# Tuning a minibinder against a bacterial DUF5655 protein

The target was a bacterial DUF5655 domain-containing protein: MIEDYLDGEIQELVVCHIISSFEVVKRECGEDDGYLRIKCMVSNGDILEFAEYIRIIKNMVHLETYSFHWQVATGKLLRRWDNVKHHKNVATYPYHLHLSDDEVIDSEPMNLKKVLAEIGKVLQIQKSEEKR

The starting design was a 71-residue minibinder: RRELTAEERARHERYADEELDVLDELERAGIRLSRIGFRALLALLMTVDGPPSEDEIDDAVARVRRKLRAR

Modelled complex:
């Protein structure tokens, strides 16, 4: 169950057209929990590095804690989605969207599929503007 | 090689305090962390300022375990 979930997320990266390559930095499967950290090269040269902690709750796999960190190749943050308990002051605590090191706003709960879709939308906008 | 800048050291000190707060909350709630859960919690806590290296995560695990043993 844990192993199948993590394999499924890796498969999402394999078939995702905006991910040109990825490295599994850490993959740990326990009996009732797991951890996955992957660094991805986005097709435009950006980097998406993410980490997830998952648990089995009531015989279902739940994404308990996550960080999806999208940056330019030189290190500047573009967006980070997380639910880490550092930002108690946002209305969607613990779910956060970081627009810069100092700008944090509300977010819906995220997962890998939603993050990849959001990045894809941003890249489509960039392509339509690239007549320049 | 493992020498941190002053800024990096300050971030690690901040994370150490937050690590203990989270562990105290979990213990109070009766939640037991597996080895994987313990490392993952620390790793994810440290991503607030950008992704940490795996060595930084392992150092944090060792640091918190020493503090827990010292009581």
């Amino acid at each position: 169950m844990i192993e199948d979930y993590l394999d499924g997320e890796i498969q999402e990266l394999v078939v995702c057209h905006i991910i040109s390559s990825f490295e599994v930095v850490k993959r740990e499967c326990g009996e009732d929990d797991g951890y996955l950290r992957i660094k991805c090269m986005v097709s435009n040269g950006d980097i998406l590095e993410f980490a997830e902690y998952i648990r089995i709750i009531k015989n279902m796999v739940h994404l308990e804690t996550y960080s999806f960190h999208w940056q330019v190749a030189t290190g500047k943050l573009l967006r980070r989605w997380d639910n880490v308990k550092h930002h108690k002051n946002v209305a969607t605590y613990p779910y956060h969207l970081h627009l810069s090191d100092d700008e944090v706003i509300d977010s819906e709960p995220m997962n890998l599929k939603k993050v990849l879709a959001e990045i894809g939308k941003v890249l489509q906008i960039q392509k339509s503007e690239e007549k320049r | 090689r493992r020498e941190l800048t002053a800024e990096e050291r300050a971030r690690h000190e901040r994370y150490a305090d937050e690590e203990l707060d989270v562990l105290d909350e979990l213990e109070r709630a009766g939640i037991r962390l597996s080895r994987i859960g313990f490392r993952a919690l620390l790793a994810l806590l440290m991503t607030v300022d950008g992704p940490p290296s795996e060595d930084e995560i392992d150092d944090a695990v060792a640091r918190v375990r020493r503090k827990l043993r010292a009581r």

The site lay across the target's beta strands and adjoining loops. Target Tyr35, Ala51 and Tyr53 offered a largely nonpolar surface, accompanied by the hydroxyls of Thr65 and Ser67 and by charged residues such as Glu28, Asp33 and Arg37. The binder met it mainly with helix 2 and the flanking loops. All structures and binding effects described here were computed, and none was measured.

1. The first candidate combined I36L and E54L. Binder Ile36, in helix 2, rested against target Glu28, Cys29, Asp33 and Gly34, while binder Glu54, in helix 3, touched target Val25 and formed a salt bridge with Arg37. The predicted call: far worse than the start. The model could no longer place the binder reliably. Losing the charge pair or moving the branch point at position 36 could have been responsible.

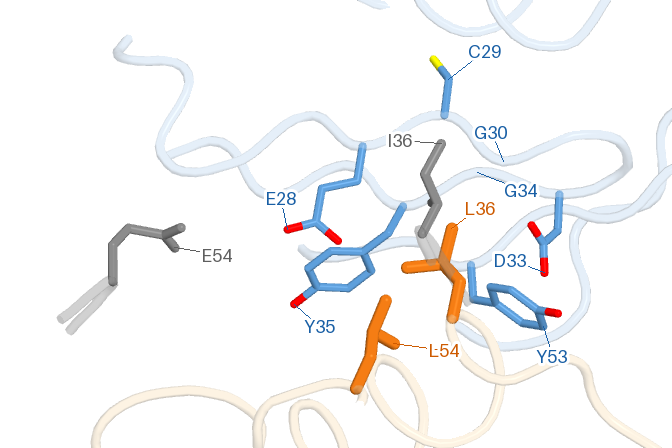
I36L and E54L, with target residues including Glu28, Asp33 and Tyr35; old side chains are gray, new ones orange and target residues blue. These views use one predicted model apiece and draw its polar contacts as dashes; the text follows the consensus of the predictions, so the two can differ.

2. Next came L44F and T47N, both in helix 2. Binder Leu44 lay against target Ala51, Thr65, Tyr66 and Ser67, and binder Thr47 hydrogen-bonded to that serine. Given these mutations, the model expected greatly diminished binding. The phenylalanine also reached target Tyr35, Glu52 and Val84, but the asparagine found no stable partner, and the binder shifted, losing contacts with target Val25, Cys29 and His69. Either the ring's bulk or the missing hydrogen bond may have unsettled the helix.

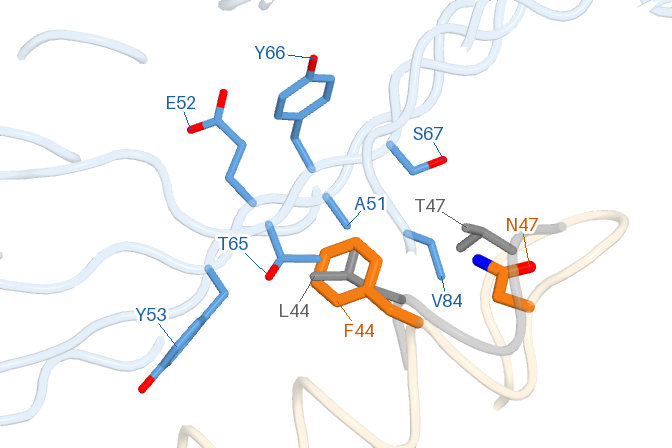
L44F and T47N, with target Ala51, Thr65, Tyr66 and Ser67.

3. This candidate paired S34T with L41K. Binder Ser34, in the loop before helix 2, hydrogen-bonded to target Asp33, while Leu41, within that helix, had no consistent contact. With both mutations, the predicted association seemed to hold. Threonine kept the hydrogen bond and added packing on the aspartate. Lysine leaned on target Tyr53, formed a salt bridge with Glu64 and hydrogen-bonded to Thr65. These additions brought no clear advantage, and neither mutation was kept.

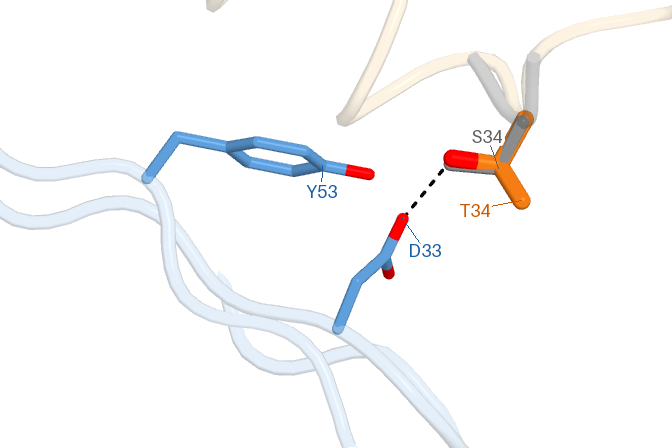
S34T beside target Asp33 and Tyr53.

4. S34T was then tried alone, again replacing the serine bonded to target Asp33. The computed call: no real difference. Threonine retained the hydroxyl and its bond, and its extra methyl group apparently added too little packing to matter.

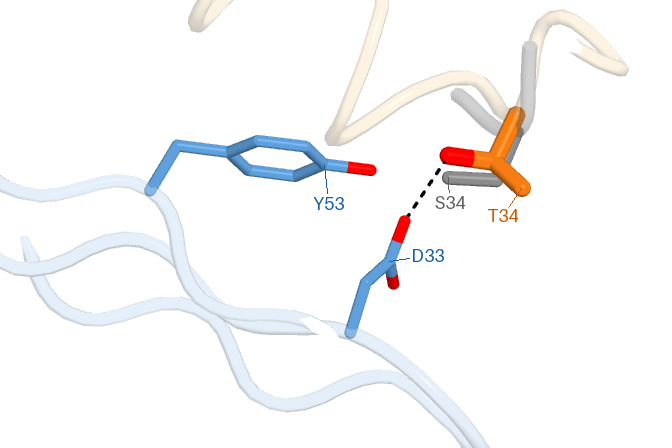
Target Asp33 and Tyr53 around the S34T mutation.

5. L41K also had a turn alone, replacing a leucine with no lasting hold on the target. Given this mutation, the model expected essentially unaltered binding. The lysine again met target Tyr53, Glu64 and Thr65. Charged groups must shed water to pair up, a cost that may have cancelled the gain.

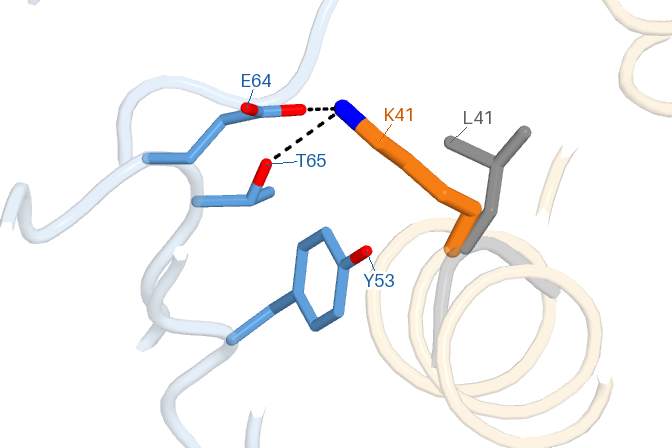
L41K with target Tyr53, Glu64 and Thr65.

6. E18K and L44Y changed binder Glu18, which grazed target His86 from helix 1, and binder Leu44, seated by target Ala51 and Thr65 through Ser67. With this pair, the modelled association seemed to deteriorate sharply. No dependable arrangement of the complex emerged. A large ring with a polar tip may have fitted the leucine's space poorly, though the charge reversal could also have contributed.

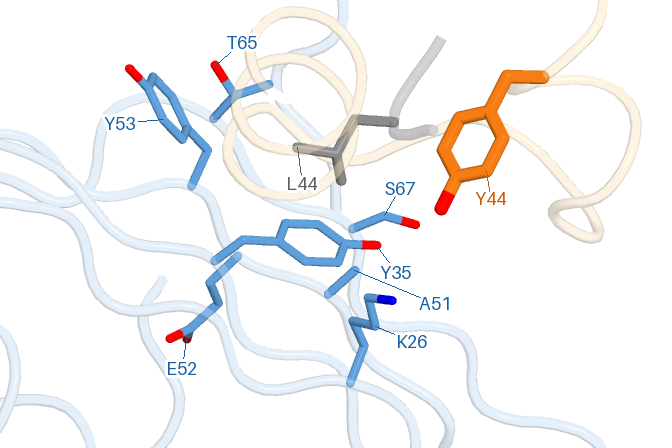
L44Y laid onto the earlier design's pose, near target Tyr35, Ala51, Tyr53 and Ser67.

7. E18M replaced the same glutamate at the fringe of target His86. The predicted call: about the same. Methionine made no persistent contact, suggesting that the negative charge here was dispensable. That cast more suspicion on L44Y in the previous candidate, without clearing E18K.

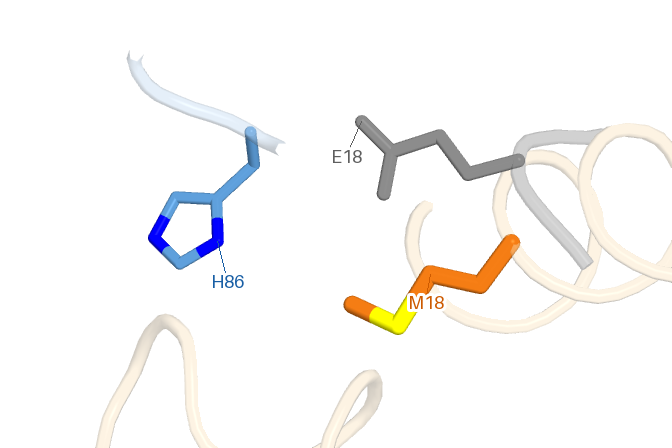
E18M and target His86.

8. L44K came with G50R. Binder Leu44 covered target Ala51 and Thr65 through Ser67, while Gly50, in the loop after helix 2, brushed target His69 and Arg80. Given these mutations, the model expected diminished binding, so the start remained the best design so far. Lysine touched only target Thr65 and Val84, and arginine skimmed Arg80. Nearby contacts rearranged: binder Ala40 left target Tyr35, and the backbone hydrogen bond to target Arg80 passed from binder Val48 to Asp49. A charge in the leucine's nonpolar seat was plausibly costly, as was giving up a flexible loop glycine.

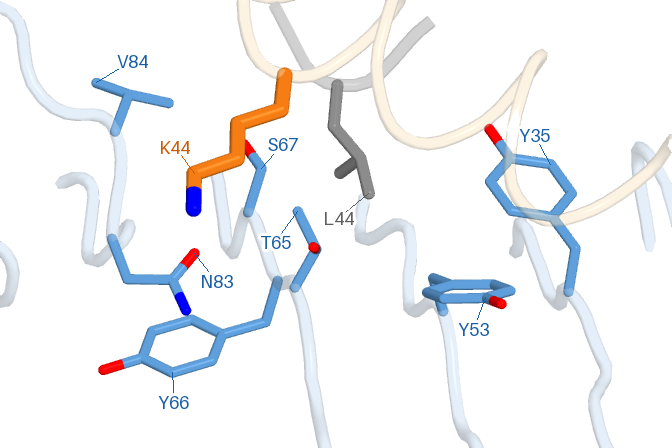
L44K among target Tyr35, Thr65, Ser67 and Val84.

9. E19F changed a helix 1 glutamate that had no regular contact with the target. With this mutation, the predicted association seemed to improve greatly, making it the best design so far. The phenylalanine did not engage the target either. Elsewhere, binder Leu41 gained packing on target Tyr53, and binder Ile36 lost it on target Cys29. These small changes do not explain the gain, though the ring may have steadied the binder's own fold. E19F was carried forward.

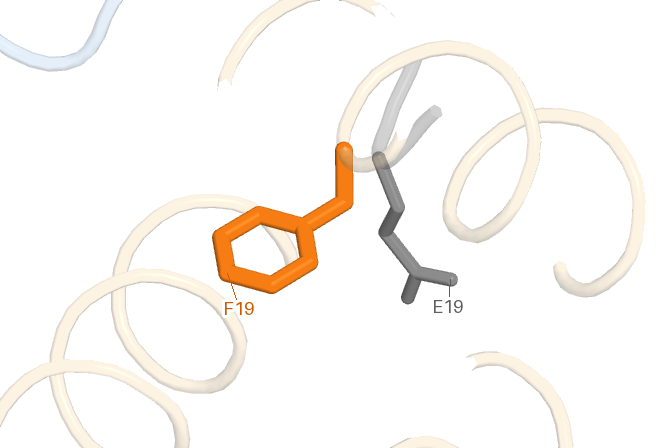
E19F, with no target residue near enough to be drawn.

10. S34T and L41K returned on the new background, where binder Ser34 still bonded to target Asp33 and binder Leu41 now rested on target Tyr53 and Thr65. The computed call: no appreciable difference. Threonine kept its hydrogen bond, while lysine stayed against target Tyr53 and made its polar links to Glu64 and Thr65. It looked like an even trade, and the pair was left behind.

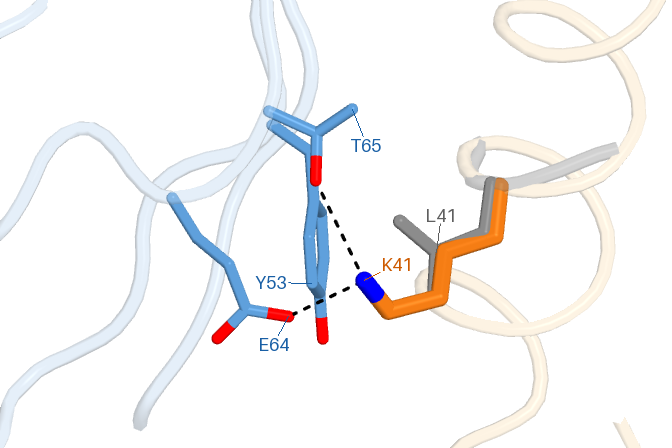
L41K beside target Tyr53, Glu64 and Thr65.

11. I36N and L44Y altered binder Ile36, which lay on target Glu28, Asp33 and Gly34, and binder Leu44, on target Ala51 and Thr65 through Ser67. Given both, the model expected much weaker binding. Asparagine held only target Asp33, with a hydrogen bond. Tyrosine reached toward target Asp82, Asn83 and Val84, making hydrogen bonds there. The binder shifted, losing its Leu41 packing and the bond from its Thr47 to target Ser67. The new polar contacts apparently could not make up for the original fit.

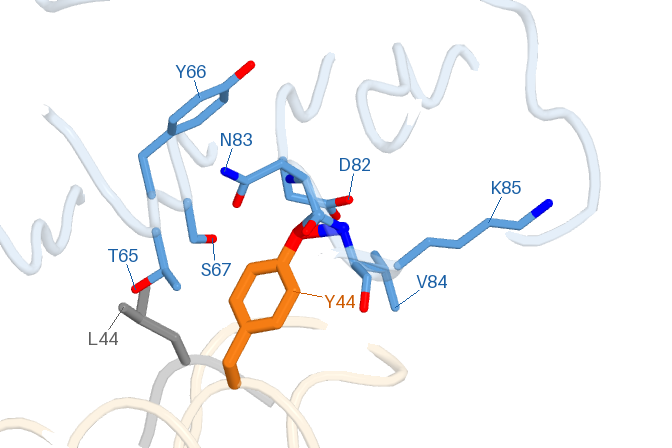
L44Y with target Thr65, Asp82, Asn83 and Val84.

12. S34H and I36F put rings in place of the serine bonded to target Asp33 and the isoleucine against target Glu28, Asp33 and Gly34. With these mutations, the modelled association seemed to deteriorate badly. Histidine touched target Asp32 and Asp33 without the hydrogen bond, while phenylalanine gained target Cys29 and Gly30 but left Gly34. The lost bond, a poorer fit against this target loop, or both may have been to blame.

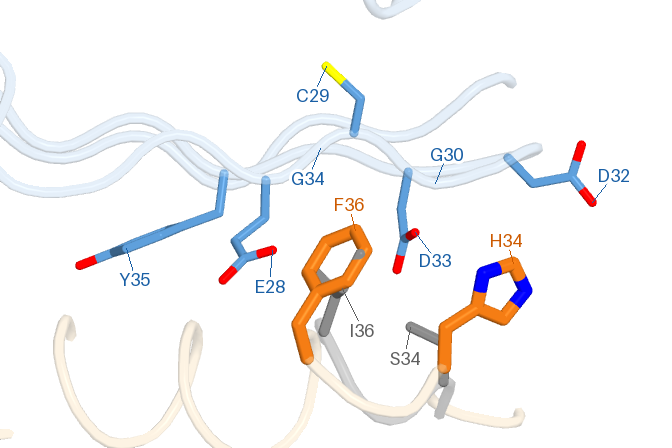
I36F and S34H near target Glu28, Cys29, Gly30, Asp32 and Asp33.

13. I36K was combined with A40I. Binder Ile36 sat against target Glu28, Asp33 and Gly34, and Ala40, a helical turn along, faced target Tyr35 and Tyr53. The predicted call: far worse. There was no trustworthy bound structure to inspect. Lysine might have suited the nearby acids, but any attraction was presumably outweighed by lost packing or by isoleucine crowding the tyrosines.

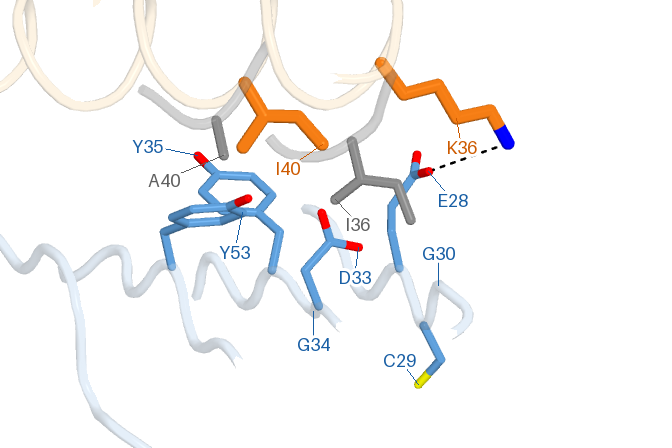
I36K and A40I, with target Glu28, Asp33, Tyr35 and Tyr53.

14. I36V and A40V trimmed the side chain beside target Glu28, Asp33 and Gly34 and enlarged the one facing target Tyr35 and Tyr53. Given this pair, the model expected severely reduced binding, and it found no convincing placement. Both residues stayed nonpolar, so shape was the likelier problem: a gap at position 36, crowding at 40, or valine's poor fit to a helix.

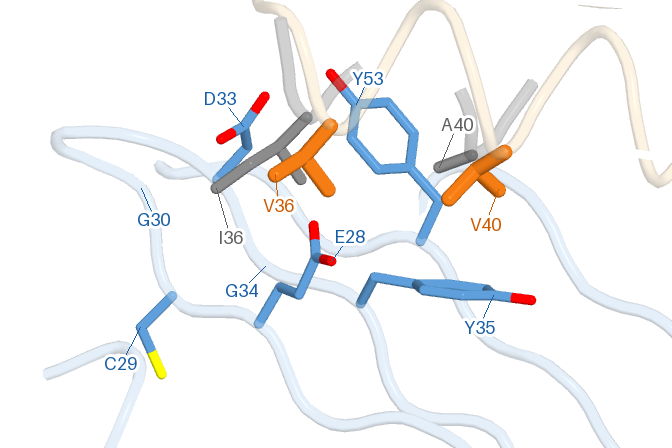
I36V and A40V, with target Glu28, Gly34, Tyr35 and Tyr53.

15. L41K was added by itself to the E19F design, replacing the leucine on target Tyr53 and Thr65. With lysine there, the predicted association seemed to hold steady. The salt bridge to target Glu64 and hydrogen bond to Thr65 reappeared, but seemed worth no more than leucine's packing. Leucine stayed.

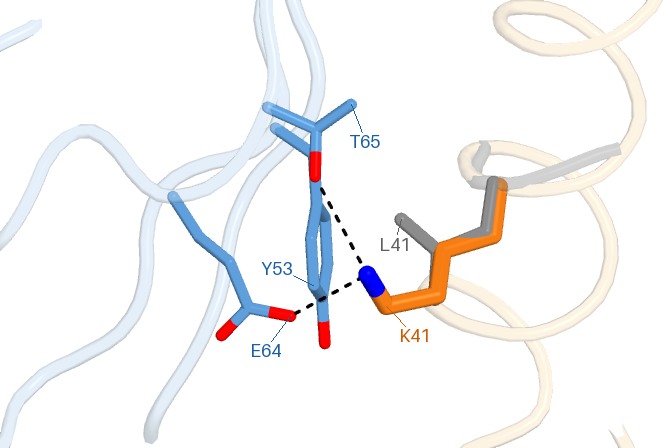
Target Tyr53, Glu64 and Thr65 around L41K.

16. L4F and A40G changed binder Leu4, a loop residue with no sustained target contact, and binder Ala40, against target Tyr35 and Tyr53. The computed call: better, and both were kept. Phenylalanine stayed off the target and glycine only grazed Tyr35, but binder Ala43 now met that tyrosine, and binder Leu44 reached both it and Tyr53. Removing a methyl group may have let helix 2 settle closer, although A40G was never separated from L4F.

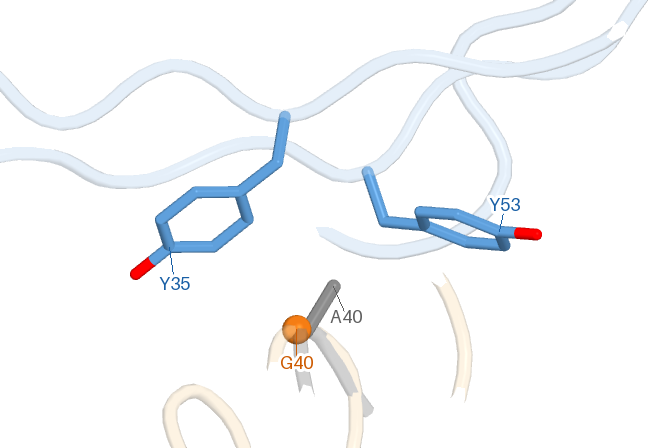
A40G facing target Tyr35 and Tyr53.

The best design overall carried L4F, E19F and A40G. It had a confidently modelled interface and was predicted to bind far better than the start: RREFTAEERARHERYADEFLDVLDELERAGIRLSRIGFRGLLALLMTVDGPPSEDEIDDAVARVRRKLRAR

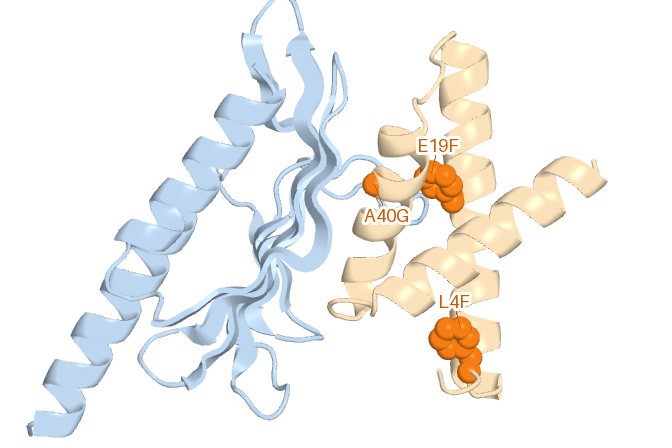
The final complex, with the target pale blue, the binder pale orange and side chains that differ from the start as orange spheres.

For this target, the predictions favor a helix lying close against target Tyr35 and Tyr53, anchored by medium-sized nonpolar side chains: binder Ile36 by target Asp33 and Gly34, and binder Leu44 across the strands. Between them, binder position 40 appears to need glycine or alanine. The favored design also keeps hydroxyls at binder positions 34 and 47 for target Asp33 and Ser67, and binder Glu54 for target Arg37. The backbones of binder Val48 and Pro52 bond to target Arg80 and Arg37, respectively. Binder position 41 accepts leucine or lysine, and binder Phe19 gave the only predicted gain traceable to a single mutation, despite lacking a direct contact.

The predictions argue against aromatic or charged residues at binder position 44, replacements for Ile36, and branched side chains at 40, with the caveat that all were tried alongside another mutation. They favor preserving the close fit of helix 2 over adding polar contacts around it.